# Redesigning a nanobody against a thioredoxin domain-containing protein

The target is a thioredoxin domain-containing protein from Chloroflexota: MSRKEMKWQGIIIGFAIITLAWIAYTTSYFAKPQPKTGIAPQKGFFAPDFTLTTLTGETISLSDYYGKAVVLNIWASWCKPCQSEMPAIQEMFERYEFEDVVILAVNATSKDSLGNVQEFIEDYQLTFPVPLDIQGNVSSIYQVNALPTTFFIDSQGLIQEIVIGGPMAEALLDTRIQNLLD

The starting nanobody, numbered sequentially along its chain: QVQLVETGGGLVQTGGSLRLSCKASGRTSNILAMGWFRQAPGKERDFVAKIRLSNDKTTYADSVKGRFTISRDNASNMVYLLMNNLKPEDTAVYYCAADALVITGTRLNLYTVYWGQGTQVTVSS

Predicted starting complex, target first:
């Protein structure tokens, strides 16, 4: 091979290496694991994202809590099984202080009223944030047909368990939350 | 945000007593609970005690019940850990912690834990 041919081949090889390194870098850097099960309100699927405003006026999205276990409870103030389990949910909120656990007690506000919700929170001395599903969008996305319904979502955003109806006993709640932290 | 500063660590003999202090500063109105954790060399950080700021409800790890007391002073944003009847196994770095709601503008971003830098407690035999 001539010196000109070797120099040109070296330039082509060097450019090819740089191009391949750039492709590998950008592919690895921007590639994120794709969920194998997709997004659906079902056990084994990624939980659908949503954005709500809380009773006290703050905005939250489910995706804000990625990396933490989430207990998503859908409830209404007039719902007797919901009322019966609220002390247990409050106990879990307090017990899991300082842990990577989030309680999202979403009120089905499209089937409730702000006045009743506020009175209920005061009467039961509940201190967790209360996102308000005023338009019924979260209930629709999560296909909630019974109250209460509780979704147990792991730190990867996968729904690990769903409890339809209530009241949930404190021991059941604690066991479900412990399983999320594993 | 919230800053936590521990004081009161040191060397103490078995059976002795020590009081740790933690001063909270910054956005302290968002704090729901304060507590103490400890980490011995080569071990994970363990819960010791916590106090809920709304009603002063206290919770203790089993290993310290009856020996340690958590308390607070509302006026000064201080939380205390009184440690009595200290044992060599209580030797650790003690961390003050605050469990808080983080609000940025109108957005509730995270439930987050703020940590102090820690203070060494050494219990000699």

Every structure and binding effect here is a model prediction, and experiments might tell a different story.

## L32F

We begin with L32F in CDR1, and the design is predicted to bind worse. The binder's Leu32 only grazes target Phe93, and with phenylalanine there, no reliable pose emerges. The ring may be too bulky, but so faint a contact explains little. The starting sequence remains our best so far, the incumbent.

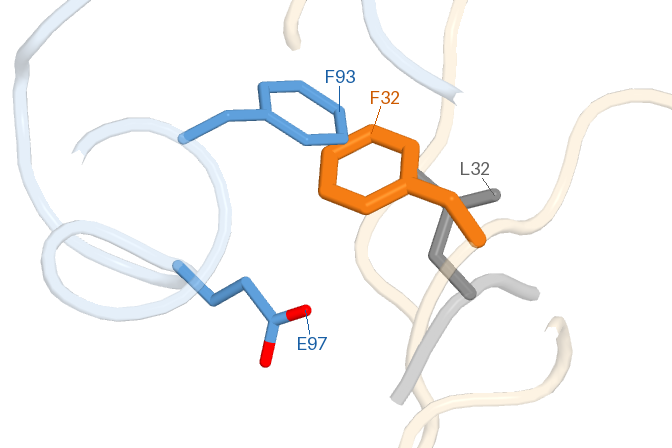
L32F near target Phe93 and Glu97, with the old side chain gray, the new one orange and target residues blue. Only one of the repeated predictions is pictured each time, with dashes for its possible hydrogen bonds; the text follows the consensus of the predictions, so the two can differ.

## D99N and V113I

Next come D99N and V113I in CDR3, which together give a predicted gain. Binder residue 99 still rests against target Phe98, but its hydrogen bond moves from that residue's backbone to the backbone of target Glu97. The binder's Ile113 meets Phe98 as valine did, while its Leu110 picks up target Tyr65 and Pro129, and its Leu108 lets go of Pro129.

Removing a negative charge beside an acidic loop plausibly helps, though we cannot divide the credit. This design becomes the incumbent.

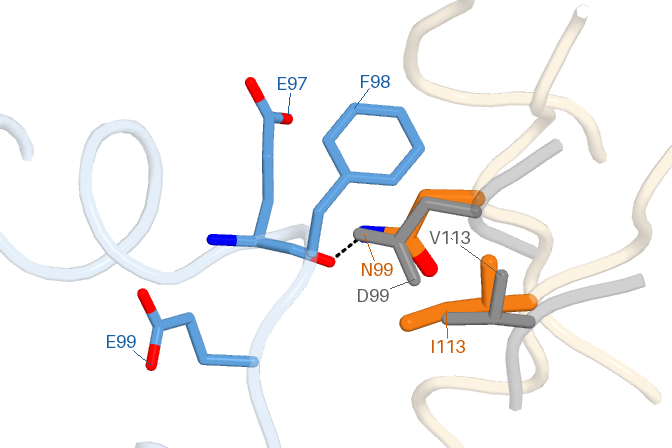
D99N and V113I beside target Glu97, Phe98 and Glu99.

## A33L and R107T

Pairing A33L in CDR1 with R107T in CDR3 brings a large predicted loss. In the incumbent, Ala33 sits against target Phe98, and Arg107 hydrogen-bonds to target Ser61 and forms a salt bridge with Asp64. The variant has no dependable pose. Leucine might crowd the ring, and threonine cannot form that bridge, so either could be responsible. We keep neither.

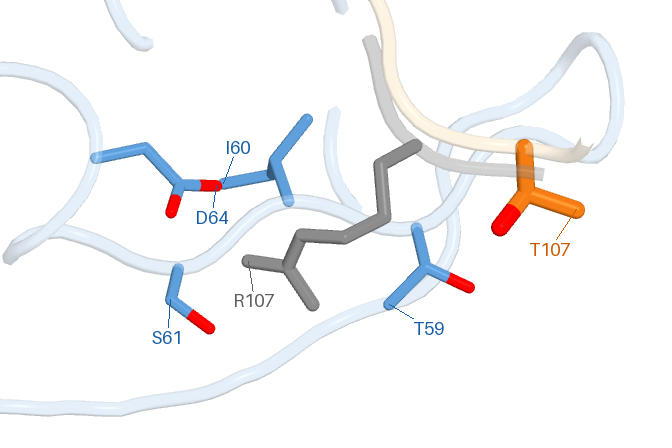
R107T near target Ser61 and Asp64, with the variant laid onto the earlier design's pose.

## N99T

With N99T, the design ranks about the same. Threonine preserves the hydrogen bond to the target's Glu97 backbone and lies against both Glu97 and Phe98, while binder Leu108 regains target Pro129. Either small, neutral, polar side chain seems adequate, and Asn99 stays.

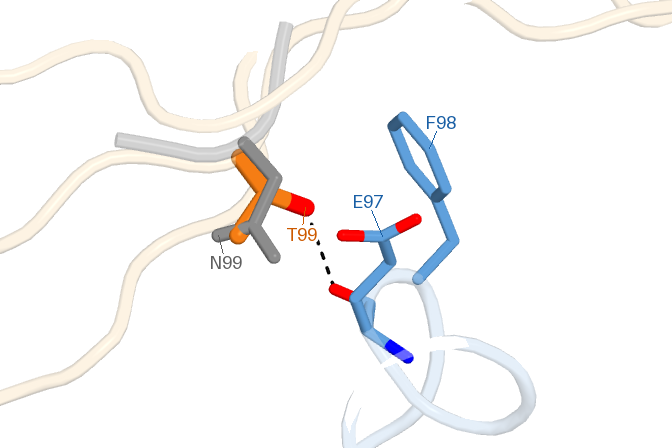
N99T beside target Glu97 and Phe98.

## R52V

Now to CDR2, where R52V is expected to make a much weaker binder. The binder's Arg52 leans on Glu94 in a target helix and forms a salt bridge with it. Valine has neither the reach nor the charge, which may be why the complex cannot be modelled with confidence. The incumbent stands.

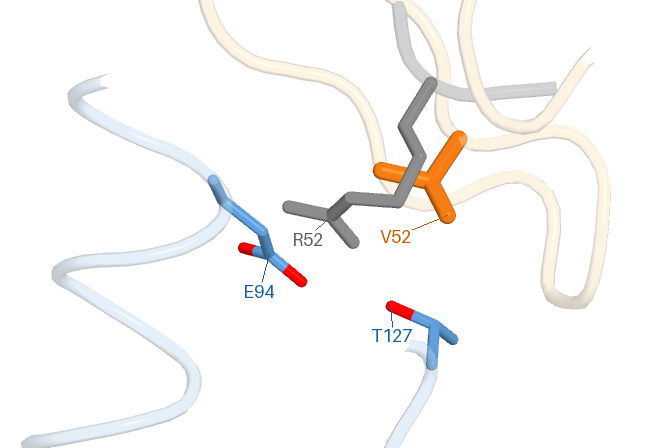
R52V near target Glu94 and Thr127.

## Y111N

Back in CDR3, Y111N is predicted to boost binding greatly. The binder's Tyr111 lies against target Phe93, Val101 and Val102, with its backbone hydrogen-bonded to target Lys68. Asparagine keeps that bond and trades the ring's packing for hydrogen bonds to the backbones of target Glu99 and Val101.

Watch the neighbours, too. Binder Leu110 gains target Val102 and a backbone hydrogen bond to Tyr65, while binder Leu108 exchanges target Ile60 for Pro129. A compact amide apparently satisfies the target's backbone and lets this stretch settle. We have a new incumbent.

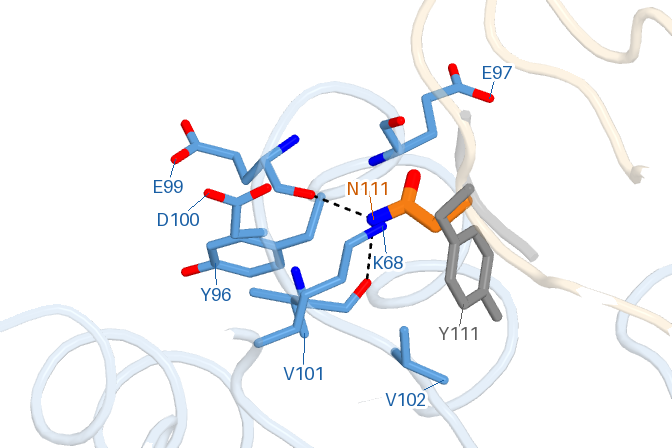
Y111N among target Lys68, Glu99, Val101 and Val102.

## R52F

The replacement R52F ranks worse. In this incumbent, Arg52 forms salt bridges with target Glu94 and Glu97. Phenylalanine spreads across target Phe93, Glu94, Glu97 and Thr127, but carries no charge. Broader packing seems a poor substitute for charge pairing here, so arginine remains.

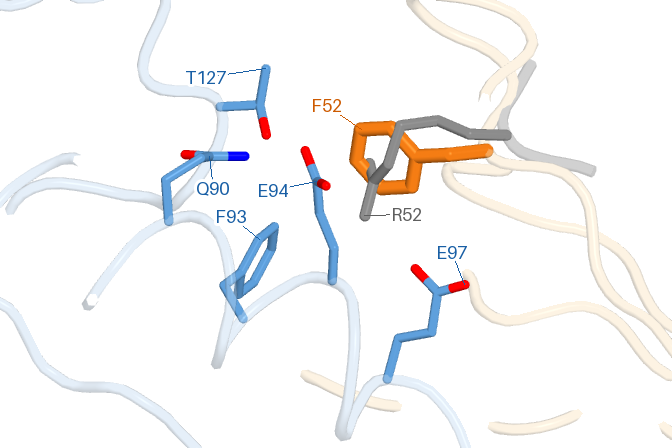
R52F among target Phe93, Glu94, Glu97 and Thr127.

## N111H

What about N111H? It is predicted to diminish binding. Histidine retains the hydrogen bonds to the backbones of target Glu99 and Val101, and presses against target Lys68, Glu97, Glu99 and Val102. However, the bond from the binder's backbone to Lys68 disappears. The larger ring may nudge the loop out of place, and we stay with asparagine.

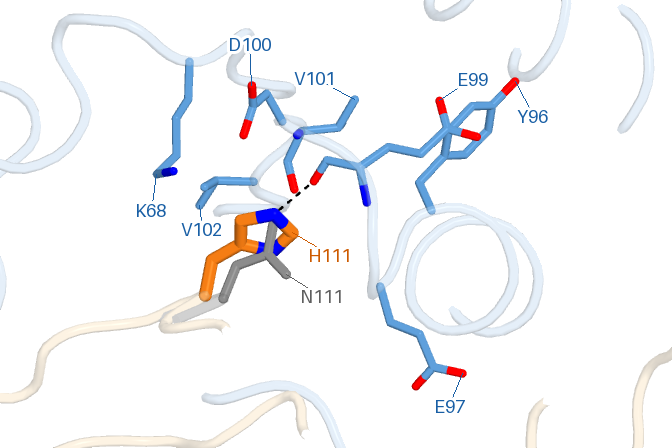
N111H among target Lys68, Glu97, Glu99, Val101 and Val102.

## A97I and I103Y

Together, A97I and I103Y in CDR3 are predicted to bind worse. Binder residue 97 touches target Phe98 before and after, and binder residue 103 likewise stays on target Glu58. The binder's Leu108 even regains target Ile60. These contacts do not explain the loss or tell us which larger side chain matters. Both replacements are dropped.

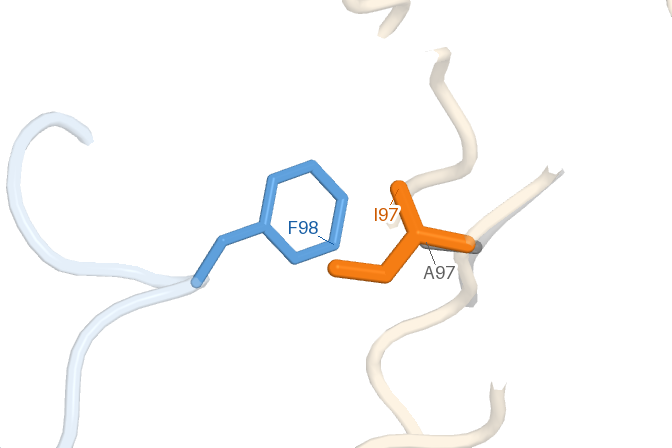
A97I beside target Phe98.

## N99K

For N99K, we see a predicted loss. Lysine reproduces asparagine's contacts with target Glu97 and Phe98, but look further along the binder: Asn111 loses its hydrogen bonds to target Lys68, Glu99 and Val101, and now simply rests against Lys68. A positive charge sounds attractive near glutamates, yet this long side chain seems to disturb the surrounding network. The incumbent holds.

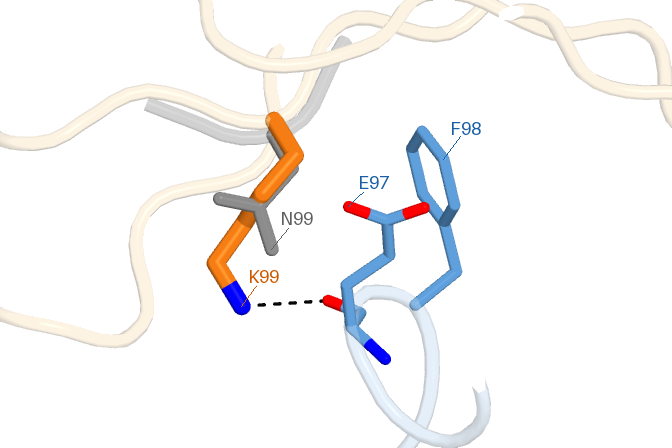
N99K beside target Glu97 and Phe98.

## L110R

The design carrying L110R in CDR3 ranks far worse. The binder's Leu110 nestles among target Ile60, Tyr65, Val102 and Pro129, and its backbone hydrogen-bonds to Tyr65. Arginine touches only target Phe93 and Pro129. Binder Thr106 also loses a backbone hydrogen bond to target Thr59, and binder Asn111 loses its bonds to target Glu99 and Val101.

This hydrophobic patch probably cannot accommodate a charge, and the disruption spreads along the loop. We keep leucine.

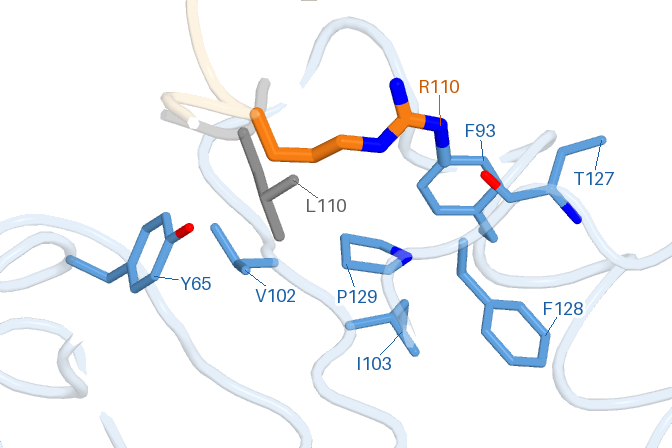
L110R near target Tyr65, Phe93, Val102 and Pro129.

## L101P

With L101P, also in CDR3, we expect a weaker binder. The binder's Leu101 just brushes target Pro129, and proline makes no consistent contact. Since so little contact is lost, proline's constraint on the loop backbone is a plausible cause. The incumbent is unchanged.

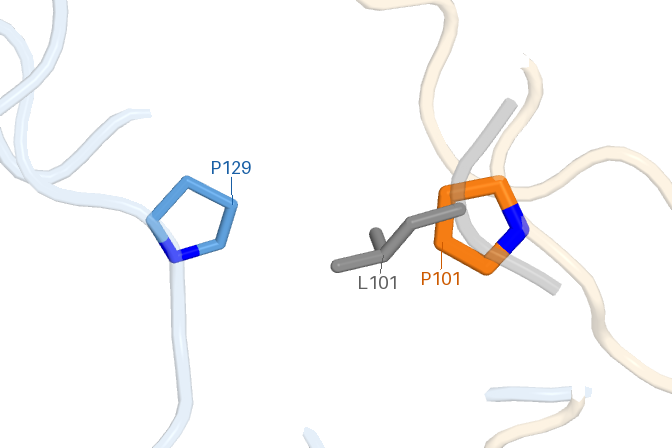
L101P near target Pro129.

## L108R

Another CDR3 replacement, L108R, is predicted to bind far worse. The binder's Leu108 lies against target Glu58 and Pro129, while its backbone hydrogen-bonds to Tyr65 and to the backbone of Thr59. Arginine keeps only a touch on Thr59. Binder Thr106 loses its hydrogen bonds to that threonine as well, and binder Lys57 loses its salt bridge with target Glu91.

Leucine appears to hold the loop against the target's strand, so it stays.

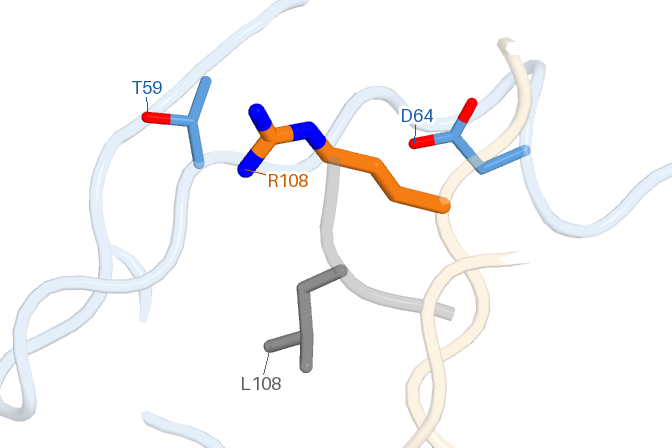
L108R near target Thr59 and Asp64, with the old binder laid onto the new pose.

## R52L

Returning to CDR2, R52L gives a predicted loss. Leucine still touches target Glu94, but the salt bridges to Glu94 and Glu97 are gone. Valine, phenylalanine and leucine differ in size and shape, yet all rank below arginine, which points to the charge they lack. Arg52 is retained.

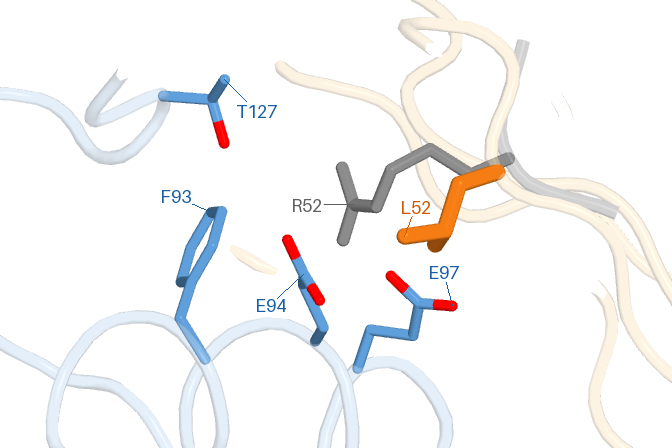
R52L near target Glu94 and Glu97.

## K50R

Nearby in CDR2, K50R ranks worse. Like lysine, arginine forms a salt bridge with target Glu97 and touches Phe98. However, it no longer packs against Glu97, and its hydrogen bond shifts from the backbone of target Glu94 to that of Arg95. The charge is conserved, so geometry probably matters here. We keep Lys50.

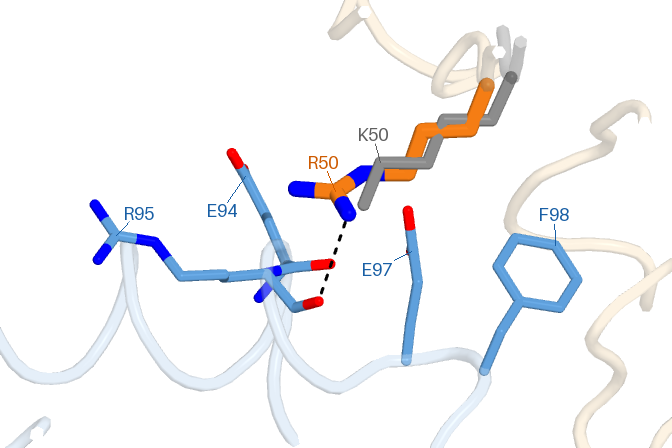
K50R among target Glu94, Arg95, Glu97 and Phe98.

## T106S

In CDR3, T106S leaves predicted binding essentially unchanged. Both residues hydrogen-bond to target Thr59 through the binder's backbone, so threonine's extra methyl group seems to contribute little. With no clear gain, the incumbent keeps Thr106.

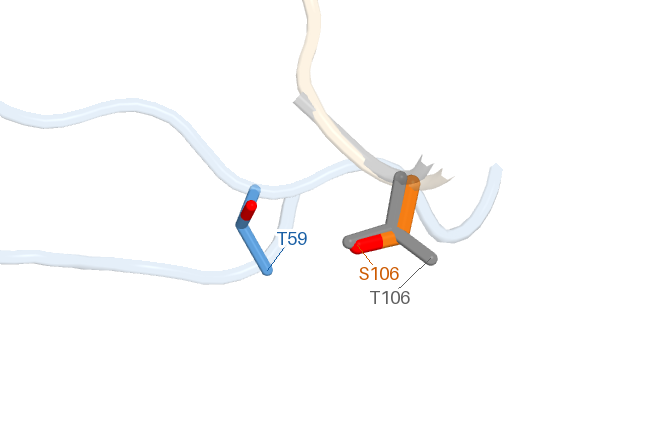
T106S beside target Thr59.

## N99D and I113V

Combining N99D and I113V restores the starting residues at those positions and is predicted to diminish binding. Aspartate hydrogen-bonds to the backbone of target Phe98 instead of Glu97, and valine still touches Phe98. Meanwhile, binder Asn111 loses its bond to target Val101. The earlier pair thus still appears useful alongside Asn111, although its members remain unseparated. The incumbent stands.

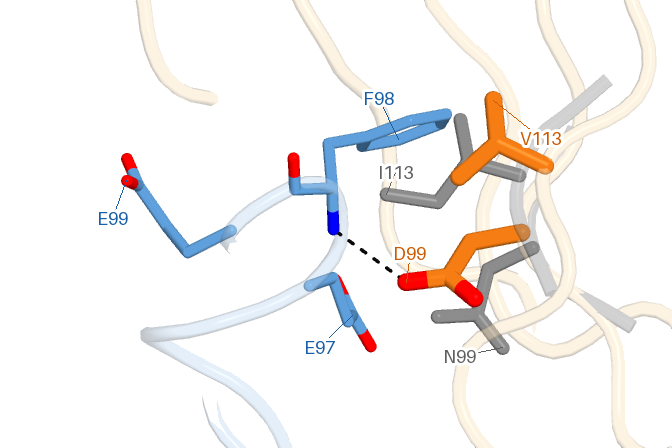
N99D and I113V beside target Glu97, Phe98 and Glu99.

## A98W and N111M

Making A98W and N111M together in CDR3 yields a large predicted loss. Binder residue 98 hardly reaches target Phe98, whether it is alanine or tryptophan. The binder's Met111 lies against target Glu97 and Val102, without the hydrogen bonds to Lys68, Glu99 and Val101 seen with asparagine. Their loss is a likely contributor, though tryptophan's bulk may also matter. Neither replacement is kept.

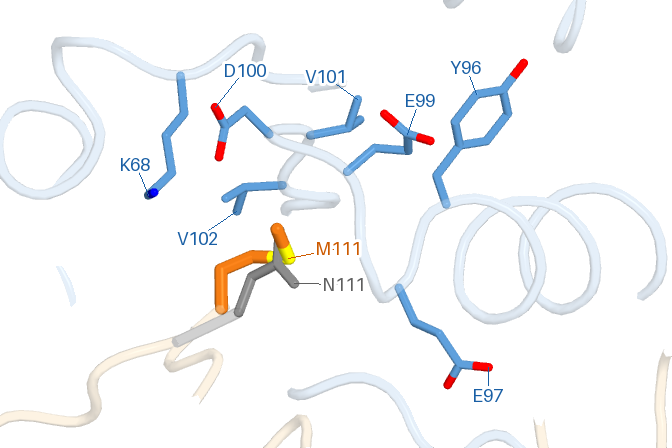
N111M among target Lys68, Glu97, Glu99, Val101 and Val102.

## The resulting design

The best design overall carries D99N, Y111N and V113I. It is predicted to bind far better than the start, with a confidently modelled interface.

Here is its sequence: QVQLVETGGGLVQTGGSLRLSCKASGRTSNILAMGWFRQAPGKERDFVAKIRLSNDKTTYADSVKGRFTISRDNASNMVYLLMNNLKPEDTAVYYCAANALVITGTRLNLNTIYWGQGTQVTVSS

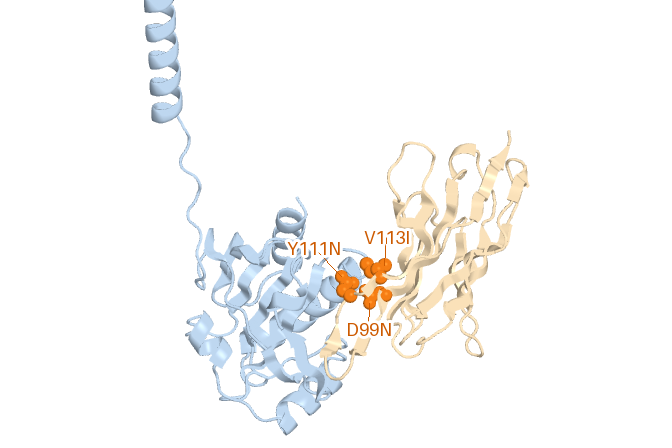
The whole final complex, with the target pale blue, the binder pale orange and side chains that differ from the start as orange spheres.

## What this target wants from a binder

The predictions favor positive charge facing the target's Glu91, Glu94 and Glu97, supplied by binder Lys50, Arg52 and Lys57. They argue against hydrophobic replacements at 52, and even against arginine at 50.

Around target Phe98, the model places binder Ala33, Phe37, Ala97 and Ile113, with a small, neutral, polar residue favored at 99. Designs that enlarge either alanine rank worse, although always alongside another replacement.

Further along CDR3, the predictions favor leucines at 108 and 110 against the patch formed by target Ile60, Tyr65, Val102 and Pro129, and arginine at either position is costly. Binder residue 106 bonds to target Thr59 through its backbone and accepts threonine or serine. Binder Arg107 pairs with target Asp64, though it is never tested alone.

At binder position 111, the predictions favor a compact asparagine that hydrogen-bonds to the target's backbone, ahead of tyrosine or histidine. They also discourage phenylalanine at 32, lysine at 99 and proline at 101. Across this surface, matched charges and well-placed hydrogen bonds appear to count for more than added bulk.